Biochemist: Which surface does this nanobody cover? The target is the PTS glucose/sucrose transporter subunit IIB from Streptomycetaceae.

The target sequence is: MASKAEKIVAGLGGLDNIEEVEGCITRLRTEVVDPSLVDEAALKAAGAHGVVKMGTAIQVVIGTDADPIAAEIEDLM

The starting binder is: QVQLVETGGGLVQPGGSLRLSCTASGFSLSLYIMNWVRQAPGKGLEWLSRIGPGGGGIKYADSVKGRFTISRDNAKNTLYLQMNSLQPDDTAVYFCARGVPRDESDLGSAKSWGQGTQVTVSS

A model of the two together, with the target as the first chain:
């Protein structure tokens, strides 16, 4: 069974597509290699309330668990 | 160390079928986009298919769409390619690759390309 962090990784296009991740209050701030591989529907299914794309910078609005989820993603990297 | 090992190739007659396997070690397939590519004699690499980490986001090159099926078994850390209706032009060495493709040449940035498995379609 995939964790919330793993589902978010999949929605961001997999670990090879993630360059950086950081928790910021209720958001995951990410830098990705190829923003076209970001699957917004999968991110929302994983519990994201919203997704903001600005070029390769992808913010995922996840809620108050943003910091622990960012830490889990960093541990997978 | 990241490794990918392709198996399942062989000699098959036109119209035949083969199932290729790609077993990964050193990383979990469940966290990566995976690809199949091939190289025919005297030609460059040809991207065939990709599958997302959770099994979605499947794409095929037009040359194989409808005949080839990509799948994955994350519990066995194995990627598959079911090849049906094989023709002589499908003769090639088949590789699996981990990577984020930007174009066919960018697949060369993959962390591991096993030795490949030879598929020969000939009467």
């Amino acid at each position: 069974m995939a964790s919330k962090a793993e589902k978010i990784v999949a929605g961001l296009g997999g670990l090879d597509n993630i360059e950086e991740v950081e928790g910021c209050i209720t958001r995951l701030r990410t830098e990705v290699v190829d923003p076209s591989l970001v699957d917004e529907a999968a991110l929302k299914a994983a519990g994201a309330h919203g997704v903001v794309k600005m070029g390769t910078a992808i913010q995922v609005v996840i809620g108050t668990d943003a910091d622990p989820i960012a830490a889990e993603i960093e541990d997978l990297m | 160390q990241v490794q990918l090992v392709e198996t399942g190739g062989g000699l098959v007659q036109p119209g035949g079928s083969l199932r290729l396997s790609c077993t990964a070690s050193g990383f979990s397939l469940s966290l990566y986009i995976m690809n199949w590519v091939r190289q025919a004699p005297g030609k460059g690499l040809e991207w065939l298919s990709r599958i997302g980490p959770g099994g979605g986001g499947i794409k095929y090159a037009d040359s194989v769409k409808g005949r080839f099926t990509i799948s994955r078994d994350n519990a066995k850390n194995t990627l598959y390619l079911q090849m049906n209706s094989l023709q002589p032009d499908d003769t090639a060495v088949y590789f699996c690759a981990r990577g984020v493709p930007r174009d066919e040449s960018d697949l060369g940035s993959a962390k591991s390309w096993g030795q490949g498995t030879q598929v020969t379609v000939s009467s």

Structural biologist: It covers a patch of helices and loops. Binder Leu31, Tyr32 and Ile33 in CDR1 lie across target Glu6, Gly13, Leu15, Asp16 and Leu37, while Pro53 in CDR2 meets target Ala10. In CDR3, Arg98 and Val100 converge on target Asp16. Numbering is sequential along each chain, not by an antibody scheme. Every structure, gain, loss and tie here is computed rather than measured.

Biochemist: With the starting design as the reference, can the P101A/S105G variant out-bind it?

Structural biologist: No, it is predicted to fall short. Neither CDR3 residue has a lasting target contact beforehand, and the variant cannot be placed reliably. Losing proline and adding glycine may loosen the loop.

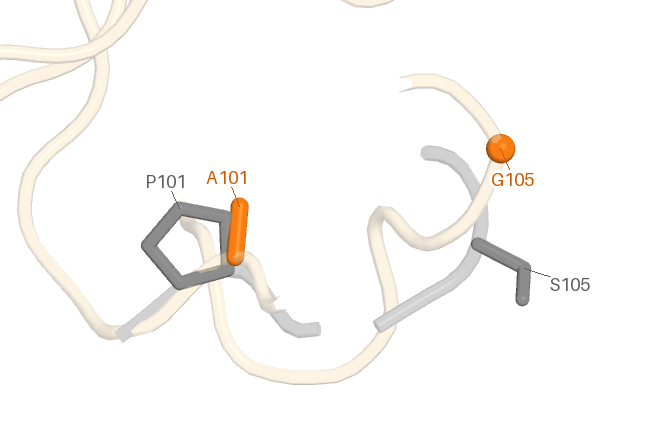
The binder's P101A/S105G edits, with old side chains gray and new ones orange; target residues, blue in close-ups, are too distant to appear here. Each close-up shows one of several predicted models, with close polar atoms joined by dashes; the text goes by what most predictions agree on, which may be fewer bonds.

Biochemist: Before I order V100K, does it hurt binding?

Structural biologist: No, it is computed to be essentially neutral, so the reference stays. Binder Val100 rests against target Asp16, Asn17 and Leu37. The lysine variant's placement is uncertain, so contacts cannot explain the tie.

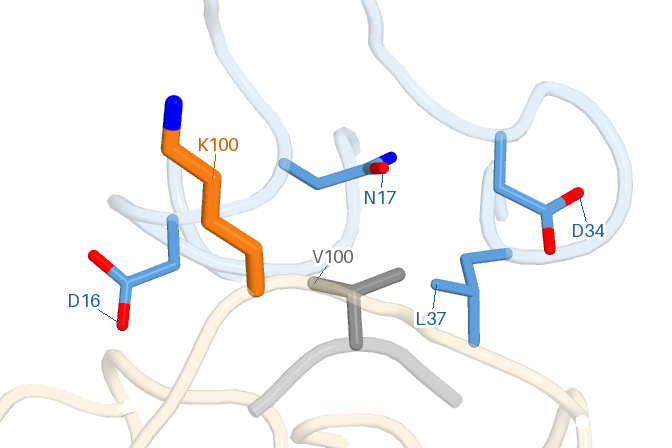
V100K with target Asp16, Asn17, Asp34 and Leu37.

Biochemist: After L31S, does the nanobody bind more or less avidly?

Structural biologist: Less avidly, by prediction. Binder Leu31 lies against target Glu6 and Leu15, with a backbone-to-backbone hydrogen bond to the latter. Serine yields no dependable structure, but it probably offers too little nonpolar surface.

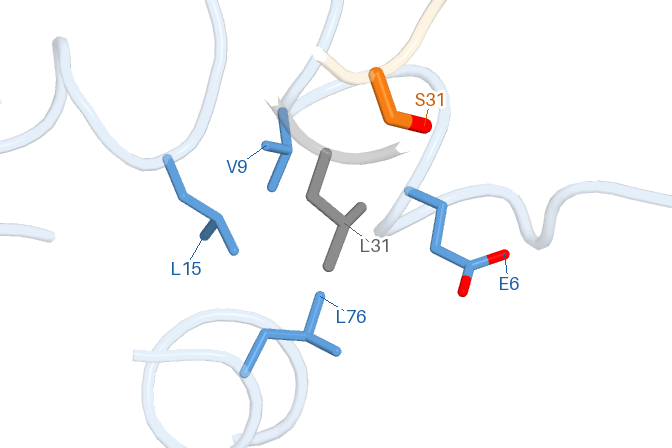
L31S with target Glu6, Val9, Leu15 and Leu76.

Biochemist: Does G57P improve complementarity at the interface?

Structural biologist: Yes, modelled binding improves, and this becomes the reference. Gly57 in CDR2 has no stable partner, whereas proline sits against target Leu37. Binder Arg50 also gains a salt bridge to target Asp34 and a hydrogen bond to Ser36. The ring may both cover the leucine and steady CDR2.

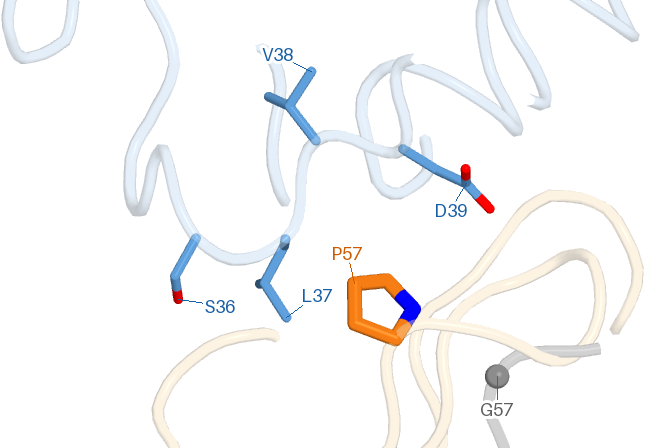
G57P with target Ser36, Leu37, Val38 and Asp39.

Biochemist: Can I33L/G99Y out-bind that reference?

Structural biologist: Yes, by a large predicted margin, and both edits carry forward. Binder Leu33 keeps isoleucine's contact with target Leu37 but loses Gly13. Position 99 in CDR3 only grazes target Asp16 either way, and binder Arg50 loses its bond to target Ser36. These contacts do not explain the gain.

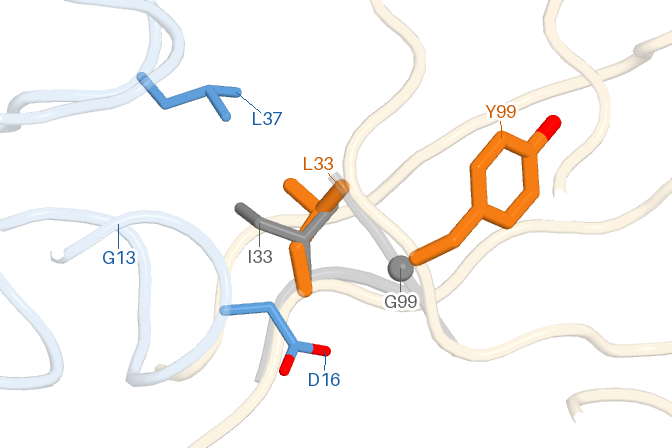
I33L/G99Y with target Gly13, Asp16 and Leu37.

Biochemist: Before R102Y goes on the order sheet, does it hurt binding?

Structural biologist: Yes, predicted binding suffers. Arg102 in CDR3 just brushes target Val33, and tyrosine finds no lasting partner. Binder Val100 also loses its hold on target Asp16, Asn17 and Leu37, suggesting that the arginine helps position the loop.

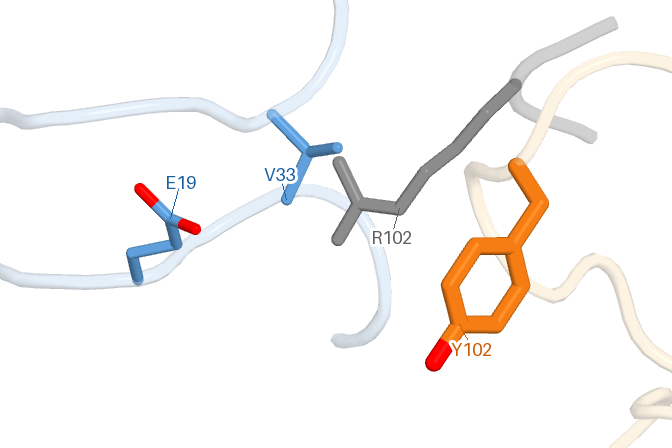
R102Y with target Glu19 and Val33.

Biochemist: Is binding more or less avid after P53N?

Structural biologist: Far less avid, as modelled. Binder Pro53 fits against target Ala10 and Gly13, and the asparagine variant has no trustworthy placement. A compact, rigid ring probably suits these small residues better than a flexible polar amide.

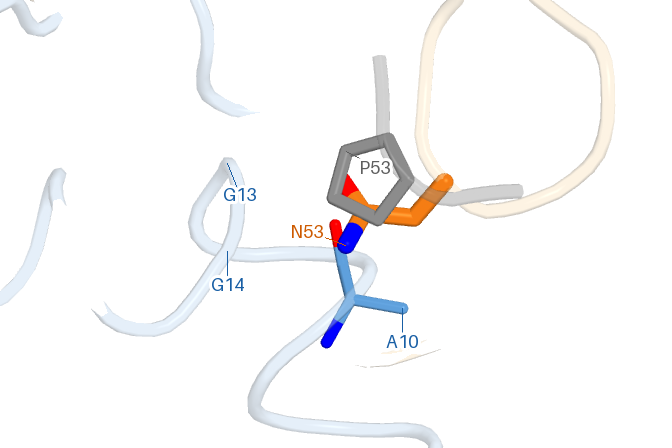
P53N with target Ala10, Gly13 and Gly14.

Biochemist: Does S30W/P53Y improve the fit?

Structural biologist: No, computed binding worsens sharply. Ser30 in CDR1 only skims target Ala10, which binder Pro53 covers, and the new contacts are uncertain. The aromatic rings may crowd this spot, though losing proline could be enough.

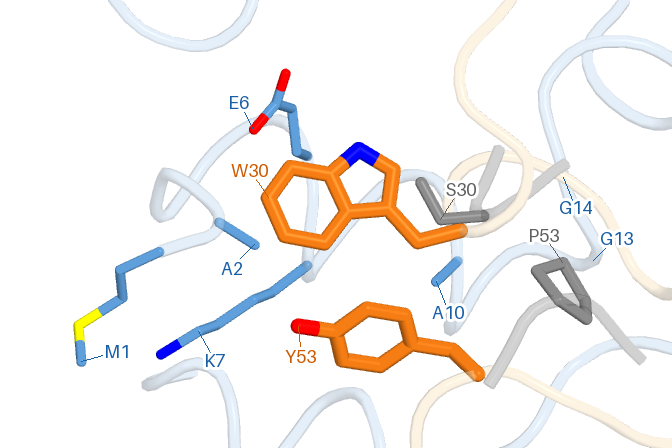
S30W/P53Y with target residues including Glu6, Lys7, Ala10 and Gly13.

Biochemist: Can L33T/Y99G out-bind the reference?

Structural biologist: Yes, it is predicted to, and it takes over. Binder Thr33 retains leucine's contact with target Leu37 and adds a hydrogen bond to the Gly13 backbone. Binder Arg50 regains target Ser36, while the restored Gly99 grazes target Asp16 as tyrosine does. This design differs from the G57P variant only by I33T, so threonine earns the advantage over that design, plausibly by combining a hydroxyl with a small nonpolar surface.

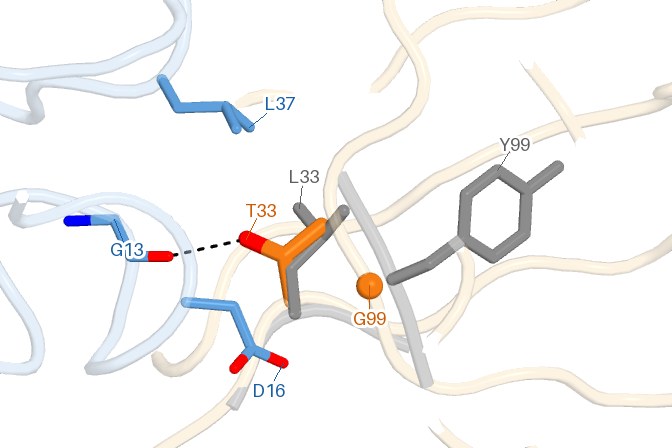
L33T/Y99G with target Gly13, Asp16 and Leu37.

Biochemist: If I order T33N/K111R, should I expect weaker binding?

Structural biologist: Yes, much weaker in the prediction. In the reference, binder Thr33 bonds to target Gly13, and Lys111 in CDR3 forms a salt bridge with target Asp16. The variant cannot be positioned with confidence. Polarity and charge are preserved, so shape may matter, but neither edit can be blamed alone.

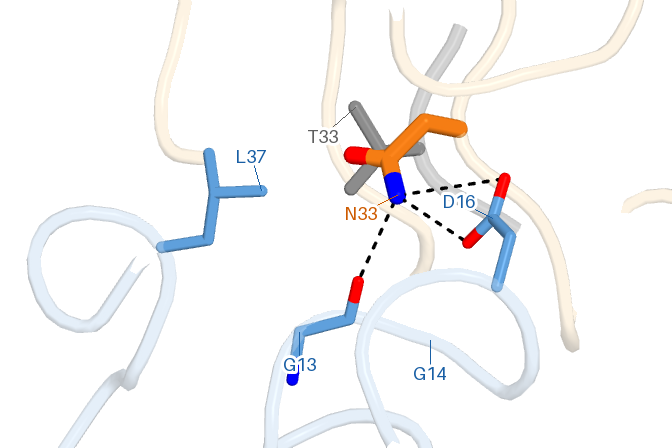
T33N with target Gly13, Gly14, Asp16 and Leu37.

Biochemist: Does T33Y/R102L bind more or less avidly?

Structural biologist: Far less avidly, it is predicted. Binder Tyr33 touches target Gly13 and Leu37 without threonine's hydrogen bond. Binder Arg102, which in this reference lies against target Val33 and bonds to its backbone, gives way to an unengaged leucine. Binder Arg50 also loses target Asp34, Ser36 and Leu37, perhaps displaced by the ring.

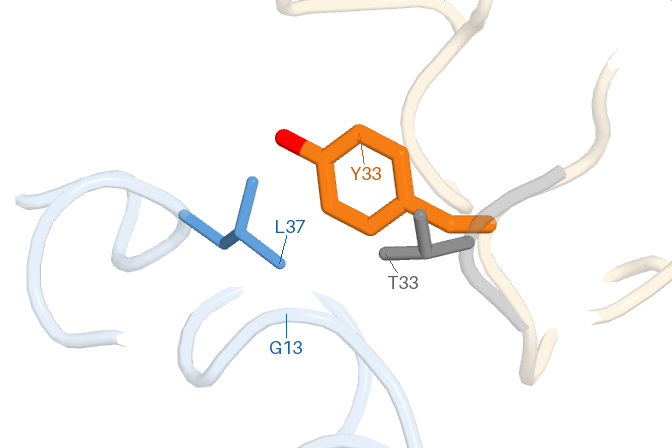
T33Y with target Gly13 and Leu37.

Biochemist: Does L31R/R102T improve complementarity?

Structural biologist: No, modelled binding is much worse. Binder Arg31 forms a salt bridge with target Glu6 and keeps the Leu15 contacts, but loses leucine's contact with Val9. Binder Thr102 merely brushes target Val33, without arginine's backbone bond. The new charge pair apparently cannot offset the combined losses.

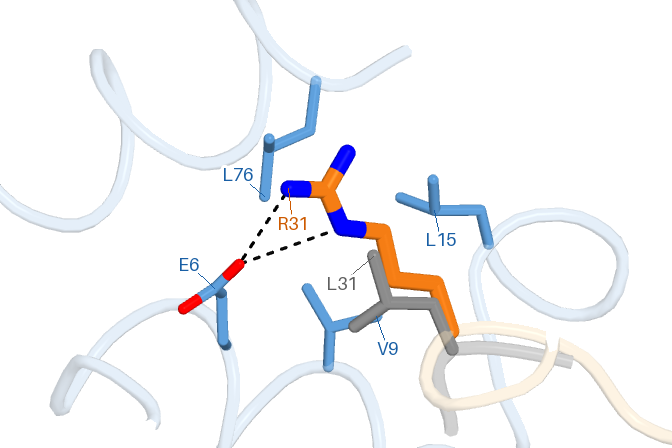
L31R with target Glu6, Val9, Leu15 and Leu76.

Biochemist: Can R50Y/V100L beat the reference?

Structural biologist: No, its predicted binding falls far short. Tyr50 in CDR2 still meets target Leu37 but forfeits arginine's links to Asp34 and Ser36. Binder Leu100 keeps target Asp16, Asn17 and Val33 but loses Leu37. Binder Thr33, Arg98 and Arg102 also lose interactions with target Leu37, Asp16 and Val33, respectively, so the disturbance seems to spread.

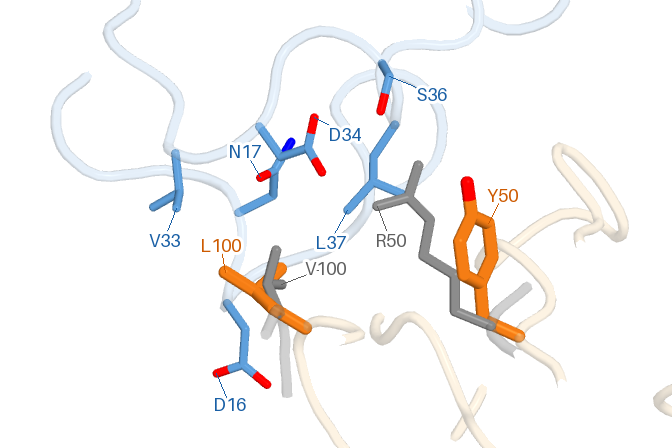
R50Y/V100L with target Asp16, Asn17, Val33, Asp34, Ser36 and Leu37.

Biochemist: Before I order R98Y/K111N, does it cost any binding?

Structural biologist: Yes, the computed loss is large. Binder Arg98 and Lys111 both form salt bridges with target Asp16, whereas Tyr98 hardly reaches it and Asn111 has no regular partner. The carboxylate probably needs positive charge nearby, though the edits' separate effects are unknown.

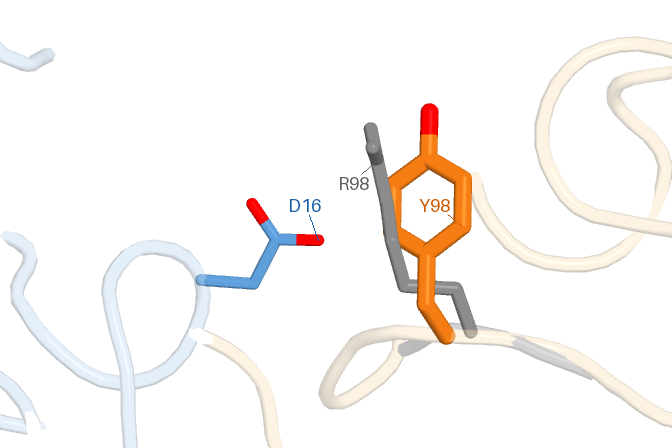
R98Y with target Asp16.

Biochemist: After T33H/A110L, is binding more or less avid?

Structural biologist: Much less avid, by prediction. Binder His33 contacts target Gly13 and Leu37 but lacks threonine's hydrogen bond, while position 110 in CDR3 stays unengaged. The nanobody shifts, bringing its Leu31 onto target Leu76 and its Pro53 onto target Gly14. Binder Arg50 loses its partners, as in the Tyr33 variant, which hints that an aromatic ring is too bulky here.

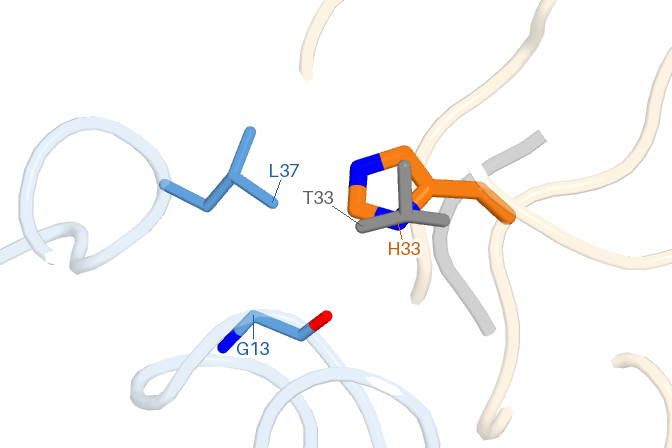
T33H with target Gly13 and Leu37.

Biochemist: Does G54T/P101L make the surfaces more complementary?

Structural biologist: Yes, predicted binding improves, and both edits enter the reference. Gly54 in CDR2 makes no lasting contact, but threonine nestles against target Ala10 and Ala42 and hydrogen-bonds to Asp39. Binder position 101 stays unengaged, while its neighbour Arg102 comes to rest on target Asp34 instead of Val33. Threonine offers the more direct explanation, but P101L may contribute through loop shape.

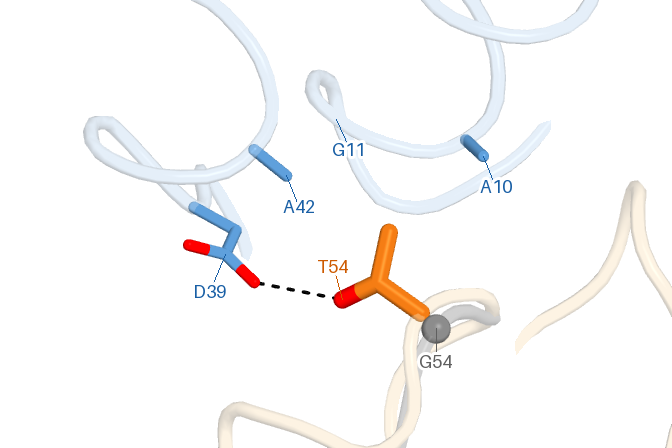
G54T with target Ala10, Gly11, Asp39 and Ala42.

Biochemist: Can S109A out-bind this reference?

Structural biologist: No, it ties in the prediction and is not kept. Neither serine nor alanine at this CDR3 position engages the target consistently, so the hydroxyl seems dispensable.

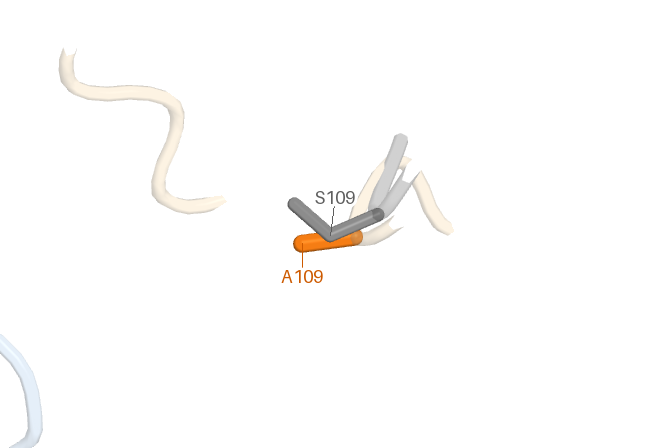
S109A, with no target residue near enough to draw.

Biochemist: Before T54R/V100Y goes on the order sheet, does it hurt binding?

Structural biologist: Yes, expected binding suffers badly. The edits replace binder Thr54, against target Ala10, Asp39 and Ala42, and binder Val100, against target Asp16, Asn17, Val33 and Leu37. No reliable arrangement emerges. Crowding is possible, but the V100K tie cautions against blaming length at position 100 alone.

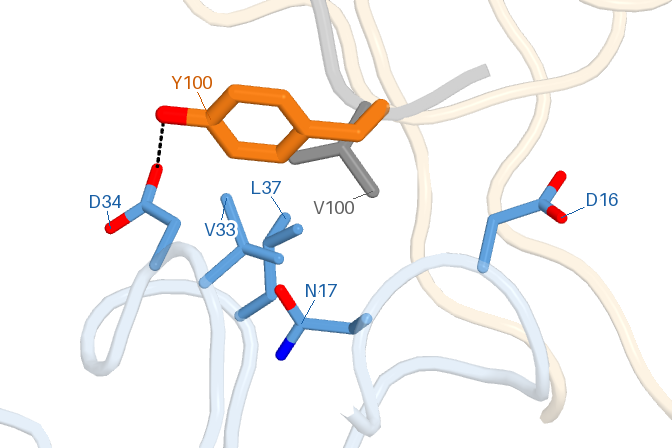
V100Y with target Asp16, Asn17, Val33, Asp34 and Leu37.

Biochemist: Which design comes out best overall?

Structural biologist: The one carrying I33T/G54T/G57P/P101L. It is predicted to bind far better than the start, with a confidently modelled interface.

Its sequence is: QVQLVETGGGLVQPGGSLRLSCTASGFSLSLYTMNWVRQAPGKGLEWLSRIGPTGGPIKYADSVKGRFTISRDNAKNTLYLQMNSLQPDDTAVYFCARGVLRDESDLGSAKSWGQGTQVTVSS

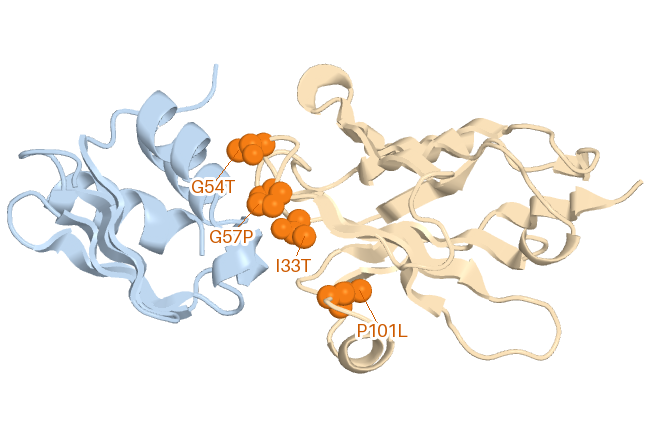
The whole final complex, with the target pale blue, the binder pale orange and side chains that differ from the start as orange spheres.

Biochemist: So what does this target want from a binder?

Structural biologist: The predictions favor compact side chains over the target's small and nonpolar residues. In the binder, that means leucine at 31 against target Val9 and Leu15, with Tyr32 alongside, proline at 53 over target Ala10 and Gly13, and Pro57 and Val100 around target Leu37. Threonine suits binder position 33, and probably 54, by adding hydrogen bonds to the target's Gly13 backbone and Asp39, respectively.

They also favor positive charge facing the aspartates: binder Arg50 for target Asp34 and binder Arg98 for target Asp16, with binder Arg102 and perhaps Lys111 retained. They disfavor serine at binder position 31, asparagine at 53 and tyrosine at 102. On the less certain evidence of paired edits, they also argue against aromatic rings at 33 or 53 and against giving up the salt bridges to those aspartates.